# Side-chain changes at the interface of a nanobody and a Paenibacillus DNA ligase

A loop phenylalanine stood out in the site studied on the ATP-dependent DNA ligase of Paenibacillus, where hydrophobic residues from a helix and neighboring strands lay beside a run of charged side chains. The binder was a 113-residue nanobody, numbered here sequentially rather than by an antibody scheme.

Target sequence: MKIKNFKTIDAIILGYRTEPQFGLVLGLHFKTVRYKPVGIVEFGFRVDDKRAFLEIAKQIQTRIDKKTYWIEPMLCCQIQYLERTDQHQLRTTIFKGFLFDKDPENCYWTY

Starting nanobody: QVQLVESGGGLVQPGRSLRLSCAASGYTLPKGPMAWYRQAPGKQRELVASIFKRDLTFYADSVKGRFTISRDNGKNTVYLQMNSLKPEDTAVYYCNVNFKKYWGQGTQVTVSS

In silico complex, binder last:
């Protein structure tokens, strides 16, 4: 078995889902597109992270679309991931923590 | 080390006002969401007011129109102005930053005749 090389990136939290399991919809800025959805993270949360986030996120919801609760993009998080797809999606994502000091305007898709 | 110190609580008659302060040290505002919570005897701690970046604010329905959250980043301090106090507002009030990560020790507010 090989040891996998995870990378990290700072991402914007665009929204969340609660079914079938808790997940954050991640966004990044590209040269010509801002706040582009780049994947969902569903693993790595502590129980307290989930509860604290949900209590605050309800206050900044903008709309609900099918199963996604979209929020004002004011919050960032650090994400580990294994690979990037040609469709600019992050795969095998792991939540590593909120980044309260990070400005959402500075979360870029970097190569 | 992060410390949050609340002040401004006390015993007041219904209809009066109090202003709570929460001074932060070892931590530079406004790094994350800031909030006031309260806990009455025998009840769970509940969110009272919160303030986000760009001064976006939220209030519990029970305090809307009476309480105002604000902050002064130069003084590293968050405030709760509490007007038209009612006996139901009696509680220990706690300052919180960063999604419940850092808490103050609390300040008692008692509203009684």

All structures and binding effects described here, however plausible, were computed rather than measured. Each mutant was compared with the reference, meaning the best design up to that point, initially the starting nanobody.

## 1. Mutant F99M

Grafting F99M onto the reference left its predicted grip on the target about the same. In CDR3, F99 had rested against target A52, F53, I56, L75, F98 and the loop phenylalanine, F100. Methionine kept all but F53 and L75, while binder S50 lost its hydrogen bond to target Q59. A flexible hydrophobic chain apparently could stand in for the ring, but the mutation was not retained.

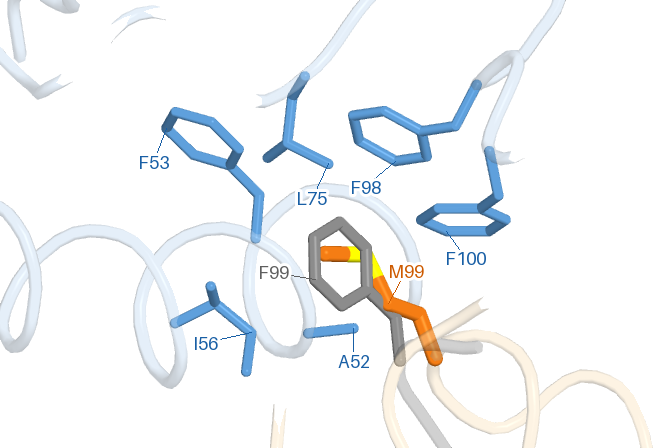
F99M is shown with the old side chain in gray, the new one in orange, and target A52, F53, I56, L75, F98 and F100 in blue. Each close-up shows one of several predicted models, with close polar atoms joined by dashes; the description keeps to bonds found in a majority of the models.

## 2. Mutant F52E

In models of the complex, the F52E mutant bound less favorably than the reference. F52, in CDR2, had covered target I56, Q59, I60 and M74, whereas the mutant could not be placed reliably. Burying a carboxylate against this largely nonpolar patch was probably costly.

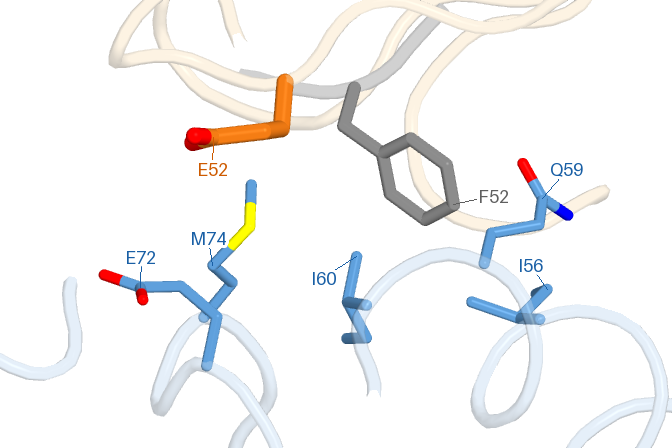
F52E is shown with target I56, Q59, I60, E72 and M74.

## 3. Mutant S50A

Introducing S50A gave looser predicted binding. The CDR2 serine had formed a hydrogen bond with target Q59, which the methyl group of alanine cannot do. Loss of that bond was a plausible cause, although the mutant's position on the target remained uncertain.

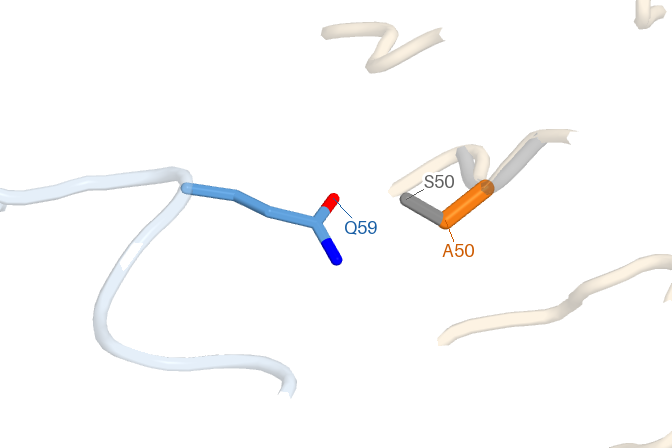
S50A, overlaid on the reference pose, is shown with target Q59.

## 4. Mutant F52Y

Of the reference and the F52Y mutant, the better predicted binder was the reference. Tyrosine preserved the ring that had met target I56, Q59, I60 and M74, yet no dependable complex emerged. The added hydroxyl may have lacked room or a polar partner.

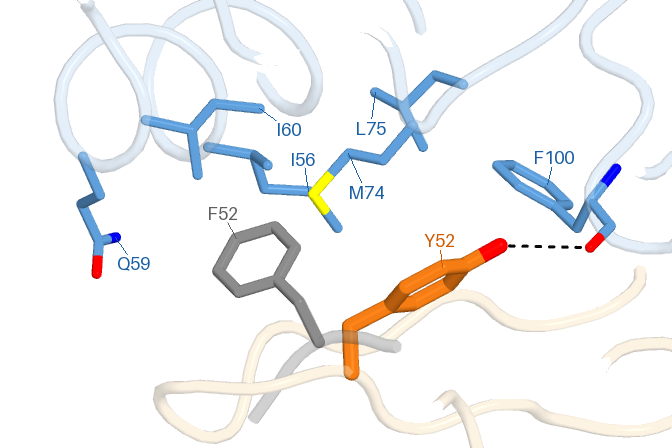
F52Y is shown with target I56, Q59, I60, M74, L75 and F100.

## 5. Mutant F52G

The sequence containing F52G was predicted to bind more loosely. Glycine removed the entire side chain from the patch around target I56 and M74, and the binding geometry was unresolved. Together with glutamate and tyrosine, this suggested a need for nonpolar bulk, though added backbone flexibility could also have contributed.

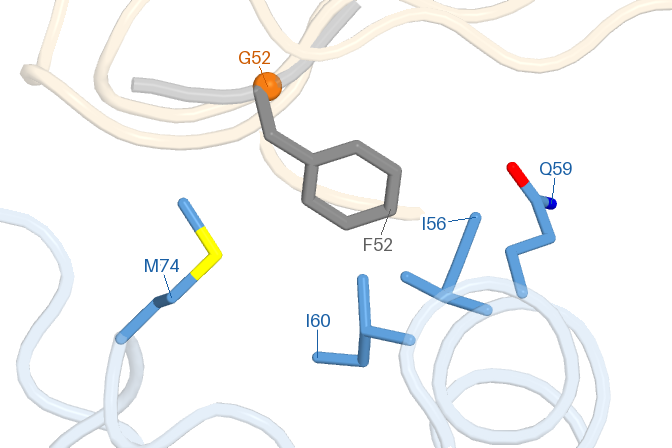
F52G, overlaid on the reference pose, is shown with target I56, Q59, I60 and M74.

## 6. Mutant F58Q

Placing F58Q on the reference loosened its modelled grip. The CDR2 phenylalanine had leaned on target Q59, and the glutamine mutant had no well-defined placement. That limited starting contact did not explain the decline.

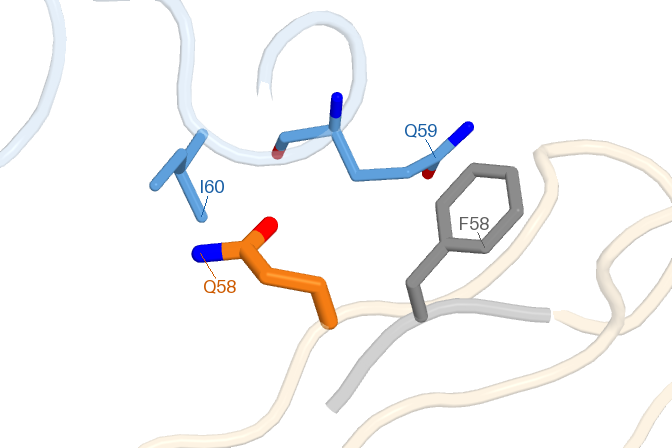
F58Q is shown with target Q59 and I60.

## 7. Mutant K31L

In the computed complex, the K31L mutant bound less favorably than the reference. K31, in CDR1, had only grazed target F100 and D101, and the contacts of leucine could not be assigned with confidence. The lysine's charge may have offered a longer-range attraction to the acidic target loop.

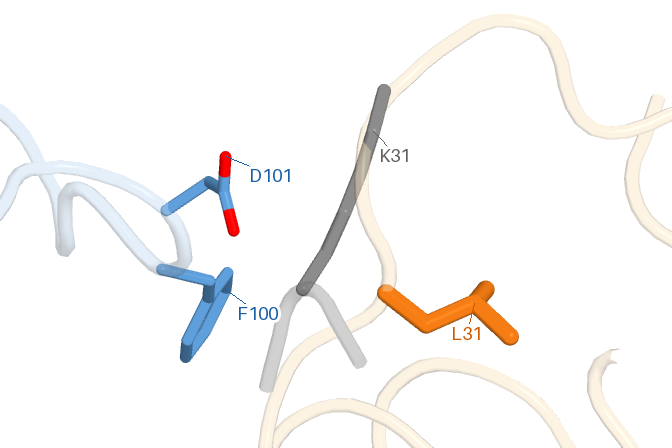
K31L is shown with target F100 and D101.

## 8. Mutant S50R

With S50R introduced, predicted binding held roughly steady. The nanobody adopted a different pose, in which arginine formed a hydrogen bond to the backbone of target F100 in place of serine's bond to target Q59. One polar contact seemed to compensate for another, although the shift complicated the comparison. Serine was kept.

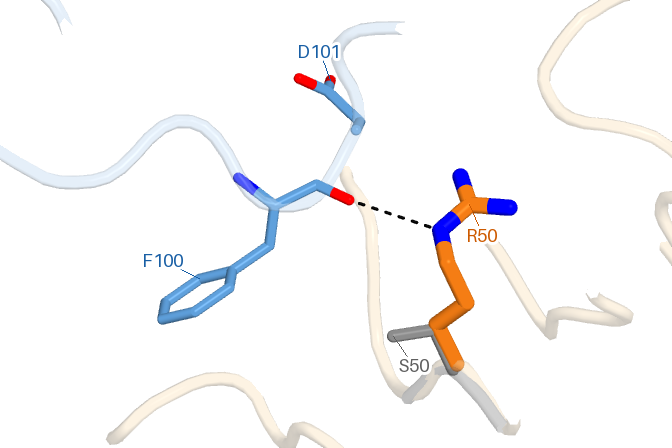
S50R is shown with target F100 and D101, with the reference overlaid on the mutant's pose.

## 9. Mutant F99Y

Between the reference and the F99Y mutant, the prediction favored the reference. Phenylalanine had occupied the hydrophobic surface around target F53, I56 and F100, but the tyrosine mutant yielded no trustworthy arrangement. Since methionine had been tolerated, the likely difficulty was the polarity or extra reach of the hydroxyl.

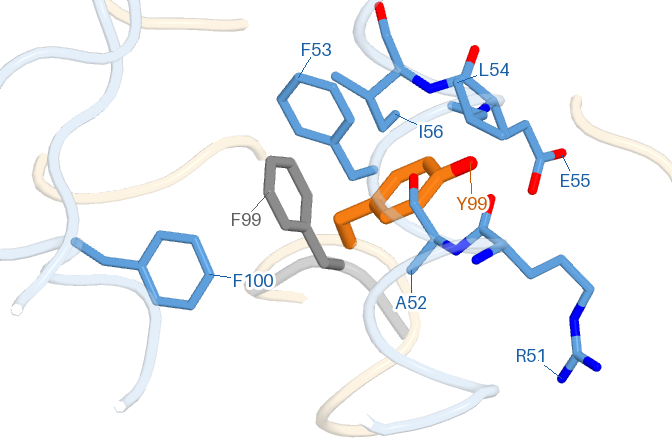
F99Y, overlaid on the reference pose, is shown with target residues including A52, F53, E55, I56 and F100.

## 10. Mutant L56R

The sequence containing L56R was predicted to bind far more tightly. Leucine at this CDR2 position had contacted target M74. Arginine preserved that contact and added a salt bridge to target E72, while binder S50 gained a backbone hydrogen bond with target Q59. Arginine plausibly suited the spot because its aliphatic stem could lie against methionine while its charged tip reached glutamate. This mutant became the reference.

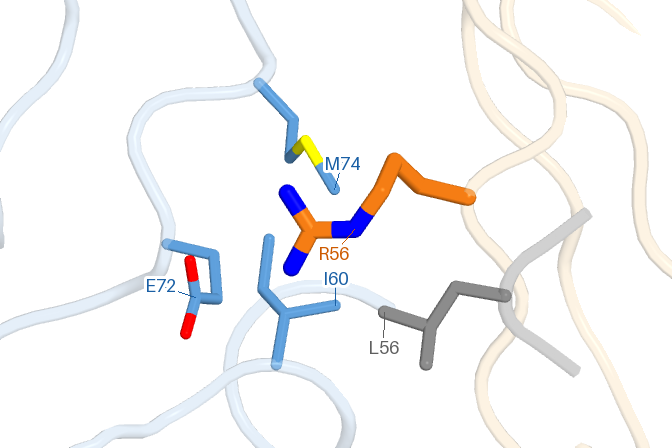
L56R is shown with target I60, E72 and M74.

## 11. Mutant F52L

Grafting F52L onto the new reference loosened its predicted grip. F52 had reached target I56, I60, M74 and L75, and leucine no longer met L75. Binder P33 also lost target L75, and framework L47 parted from target I56 and Q59. A new hydrogen bond from binder K53 to the backbone of target K102 apparently did not offset the thinner packing.

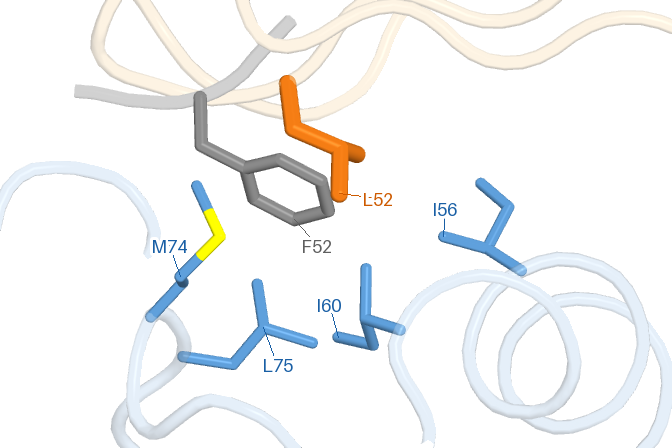
F52L is shown with target I56, I60, M74 and L75.

## 12. Mutant S50T

In models of the complex, the S50T mutant bound about as favorably as the reference. Threonine preserved serine's side-chain and backbone hydrogen bonds with target Q59 and added a contact with target I56. The results at this position were consistent with a preference for a side chain able to form hydrogen bonds. The mutation was not carried forward.

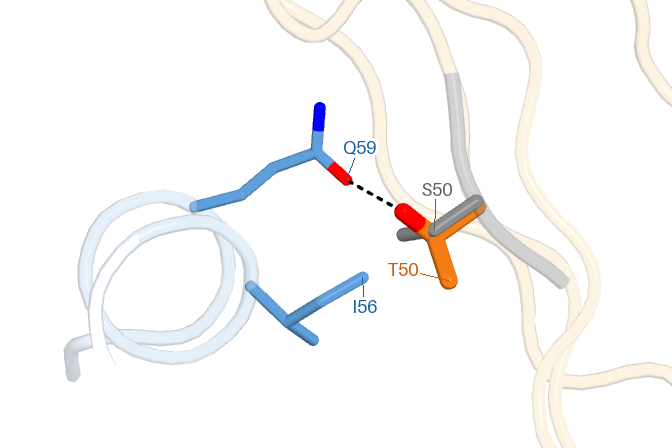
S50T is shown with target I56 and Q59.

## 13. Mutant F58A

Introducing F58A left predicted binding essentially steady. In this reference, F58 lay against target Q59, I60, E72 and M74, of which alanine kept only Q59. Binder R54 gained a contact with target E105, while binder S50 lost its backbone bond to Q59. The ring appeared dispensable despite its broad footprint, and the reference stayed unchanged.

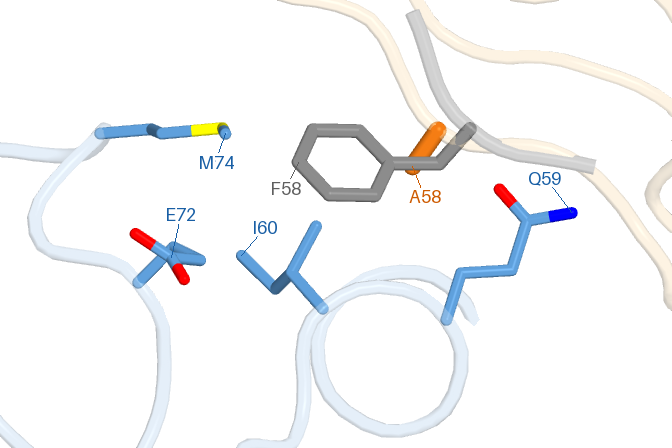
F58A is shown with target Q59, I60, E72 and M74.

## 14. Mutant P33L

Of the reference and the P33L mutant, the better predicted binder was the mutant. The CDR1 proline had touched target L75 and F100, whereas leucine spanned I56 and F100. Target D101 gained a contact with binder K31 and a salt bridge with binder K53. Meanwhile, binder S50 lost its backbone bond to target Q59, and binder F99 lost target L75. The longer hydrophobic side chain may have seated the nanobody better between helix and loop. P33L joined L56R in the reference.

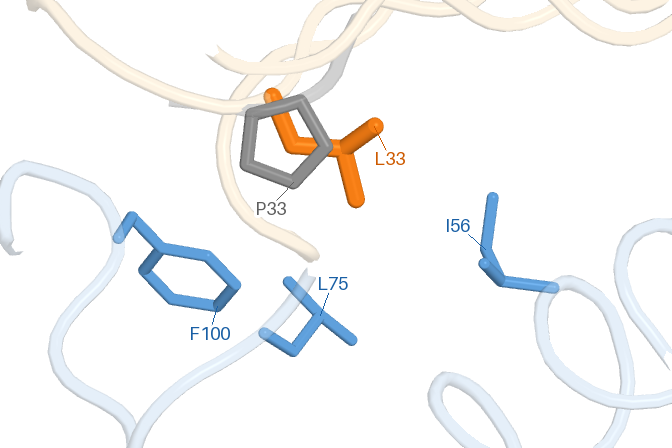
P33L is shown with target I56, L75 and F100.

## 15. Mutant F58A

The sequence containing F58A, now alongside P33L, was predicted to bind more tightly. The ring's packing with target Q59, I60, E72 and M74 gave way to marginal contact with Q59 and I60. Binder L47 gained a contact with target E55 and a backbone hydrogen bond with Q59, while binder S50 lost its bond to Q59. With leucine at binder position 33, removing the ring perhaps let the framework settle against the target helix. F58A was carried forward.

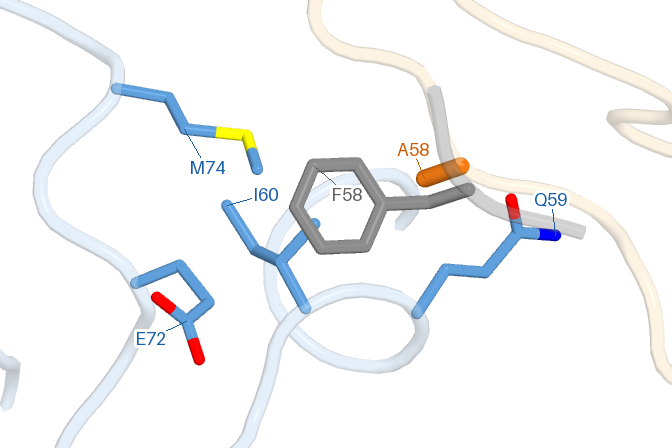
F58A, in the P33L background, is shown with target Q59, I60, E72 and M74.

## 16. Mutant F52L

Adding F52L to this reference greatly loosened its modelled grip. Leucine retained target M74 and L75 but lost the helix residues I56 and I60, and the salt bridge from binder K53 to target D101 disappeared. In both backgrounds, leucine seemed too small to span the patch that phenylalanine covered.

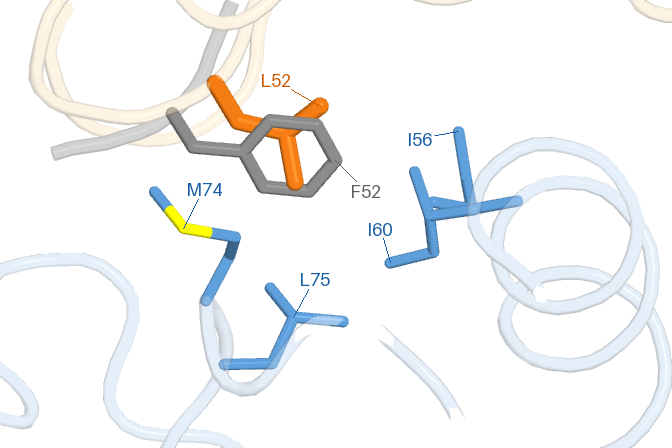
F52L, in the background including P33L and F58A, is shown with target I56, I60, M74 and L75.

## 17. Mutant L33D

In the computed complex, the L33D mutant bound far less favorably than the reference. Aspartate kept target F100 but lost I56. Binder K53 lost its salt bridge to target D101 and binder F99 lost target F53, although binder A58 gained packing with target Q59. A short, charged side chain was probably ill suited to a surface that had accepted nonpolar proline and leucine.

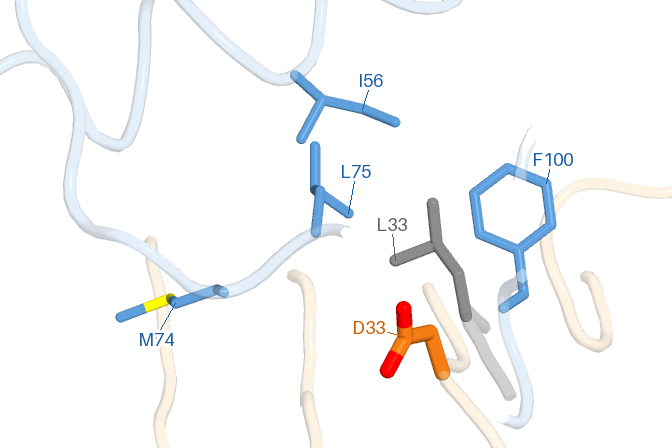
L33D is shown with target I56, M74, L75 and F100.

## Final design and preferences of the site

The best design combined P33L, L56R and F58A and was predicted to bind far better than the starting nanobody, with a confidently modelled interface.

Final sequence: QVQLVESGGGLVQPGRSLRLSCAASGYTLPKGLMAWYRQAPGKQRELVASIFKRDRTAYADSVKGRFTISRDNGKNTVYLQMNSLKPEDTAVYYCNVNFKKYWGQGTQVTVSS

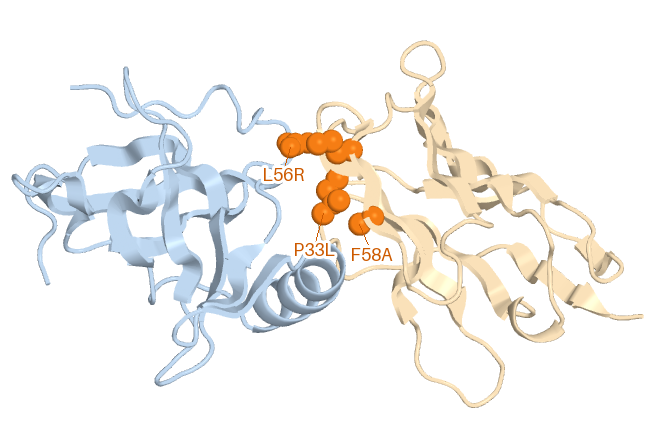
The final complex is shown with the target in pale blue, the nanobody in pale orange, and the side chains from P33L, L56R and F58A as orange spheres.

The predictions favored a hydrophobic core built from binder positions 33, 52 and 99. Position 52 preferred phenylalanine over every replacement tried, covering target I56, I60, M74 and L75. Position 99 accepted phenylalanine or methionine, and position 33 did best with leucine, both positions linking target I56 to F100.

Around this core, the final model paired basic binder residues with target aspartates: K53 with D101, R54 with D103, and K101 with D48. Arginine was favored at binder position 56, although it finally contacted target M74 without the earlier E72 salt bridge. The predictions also favored lysine over leucine at binder position 31, a hydrogen-bonding side chain at 50 and, once L33 was present, alanine at 58, with framework L47 lying along the target helix. They disfavored acidic or smaller side chains in the core, hydroxyls on its aromatic rings, and glutamine at binder position 58.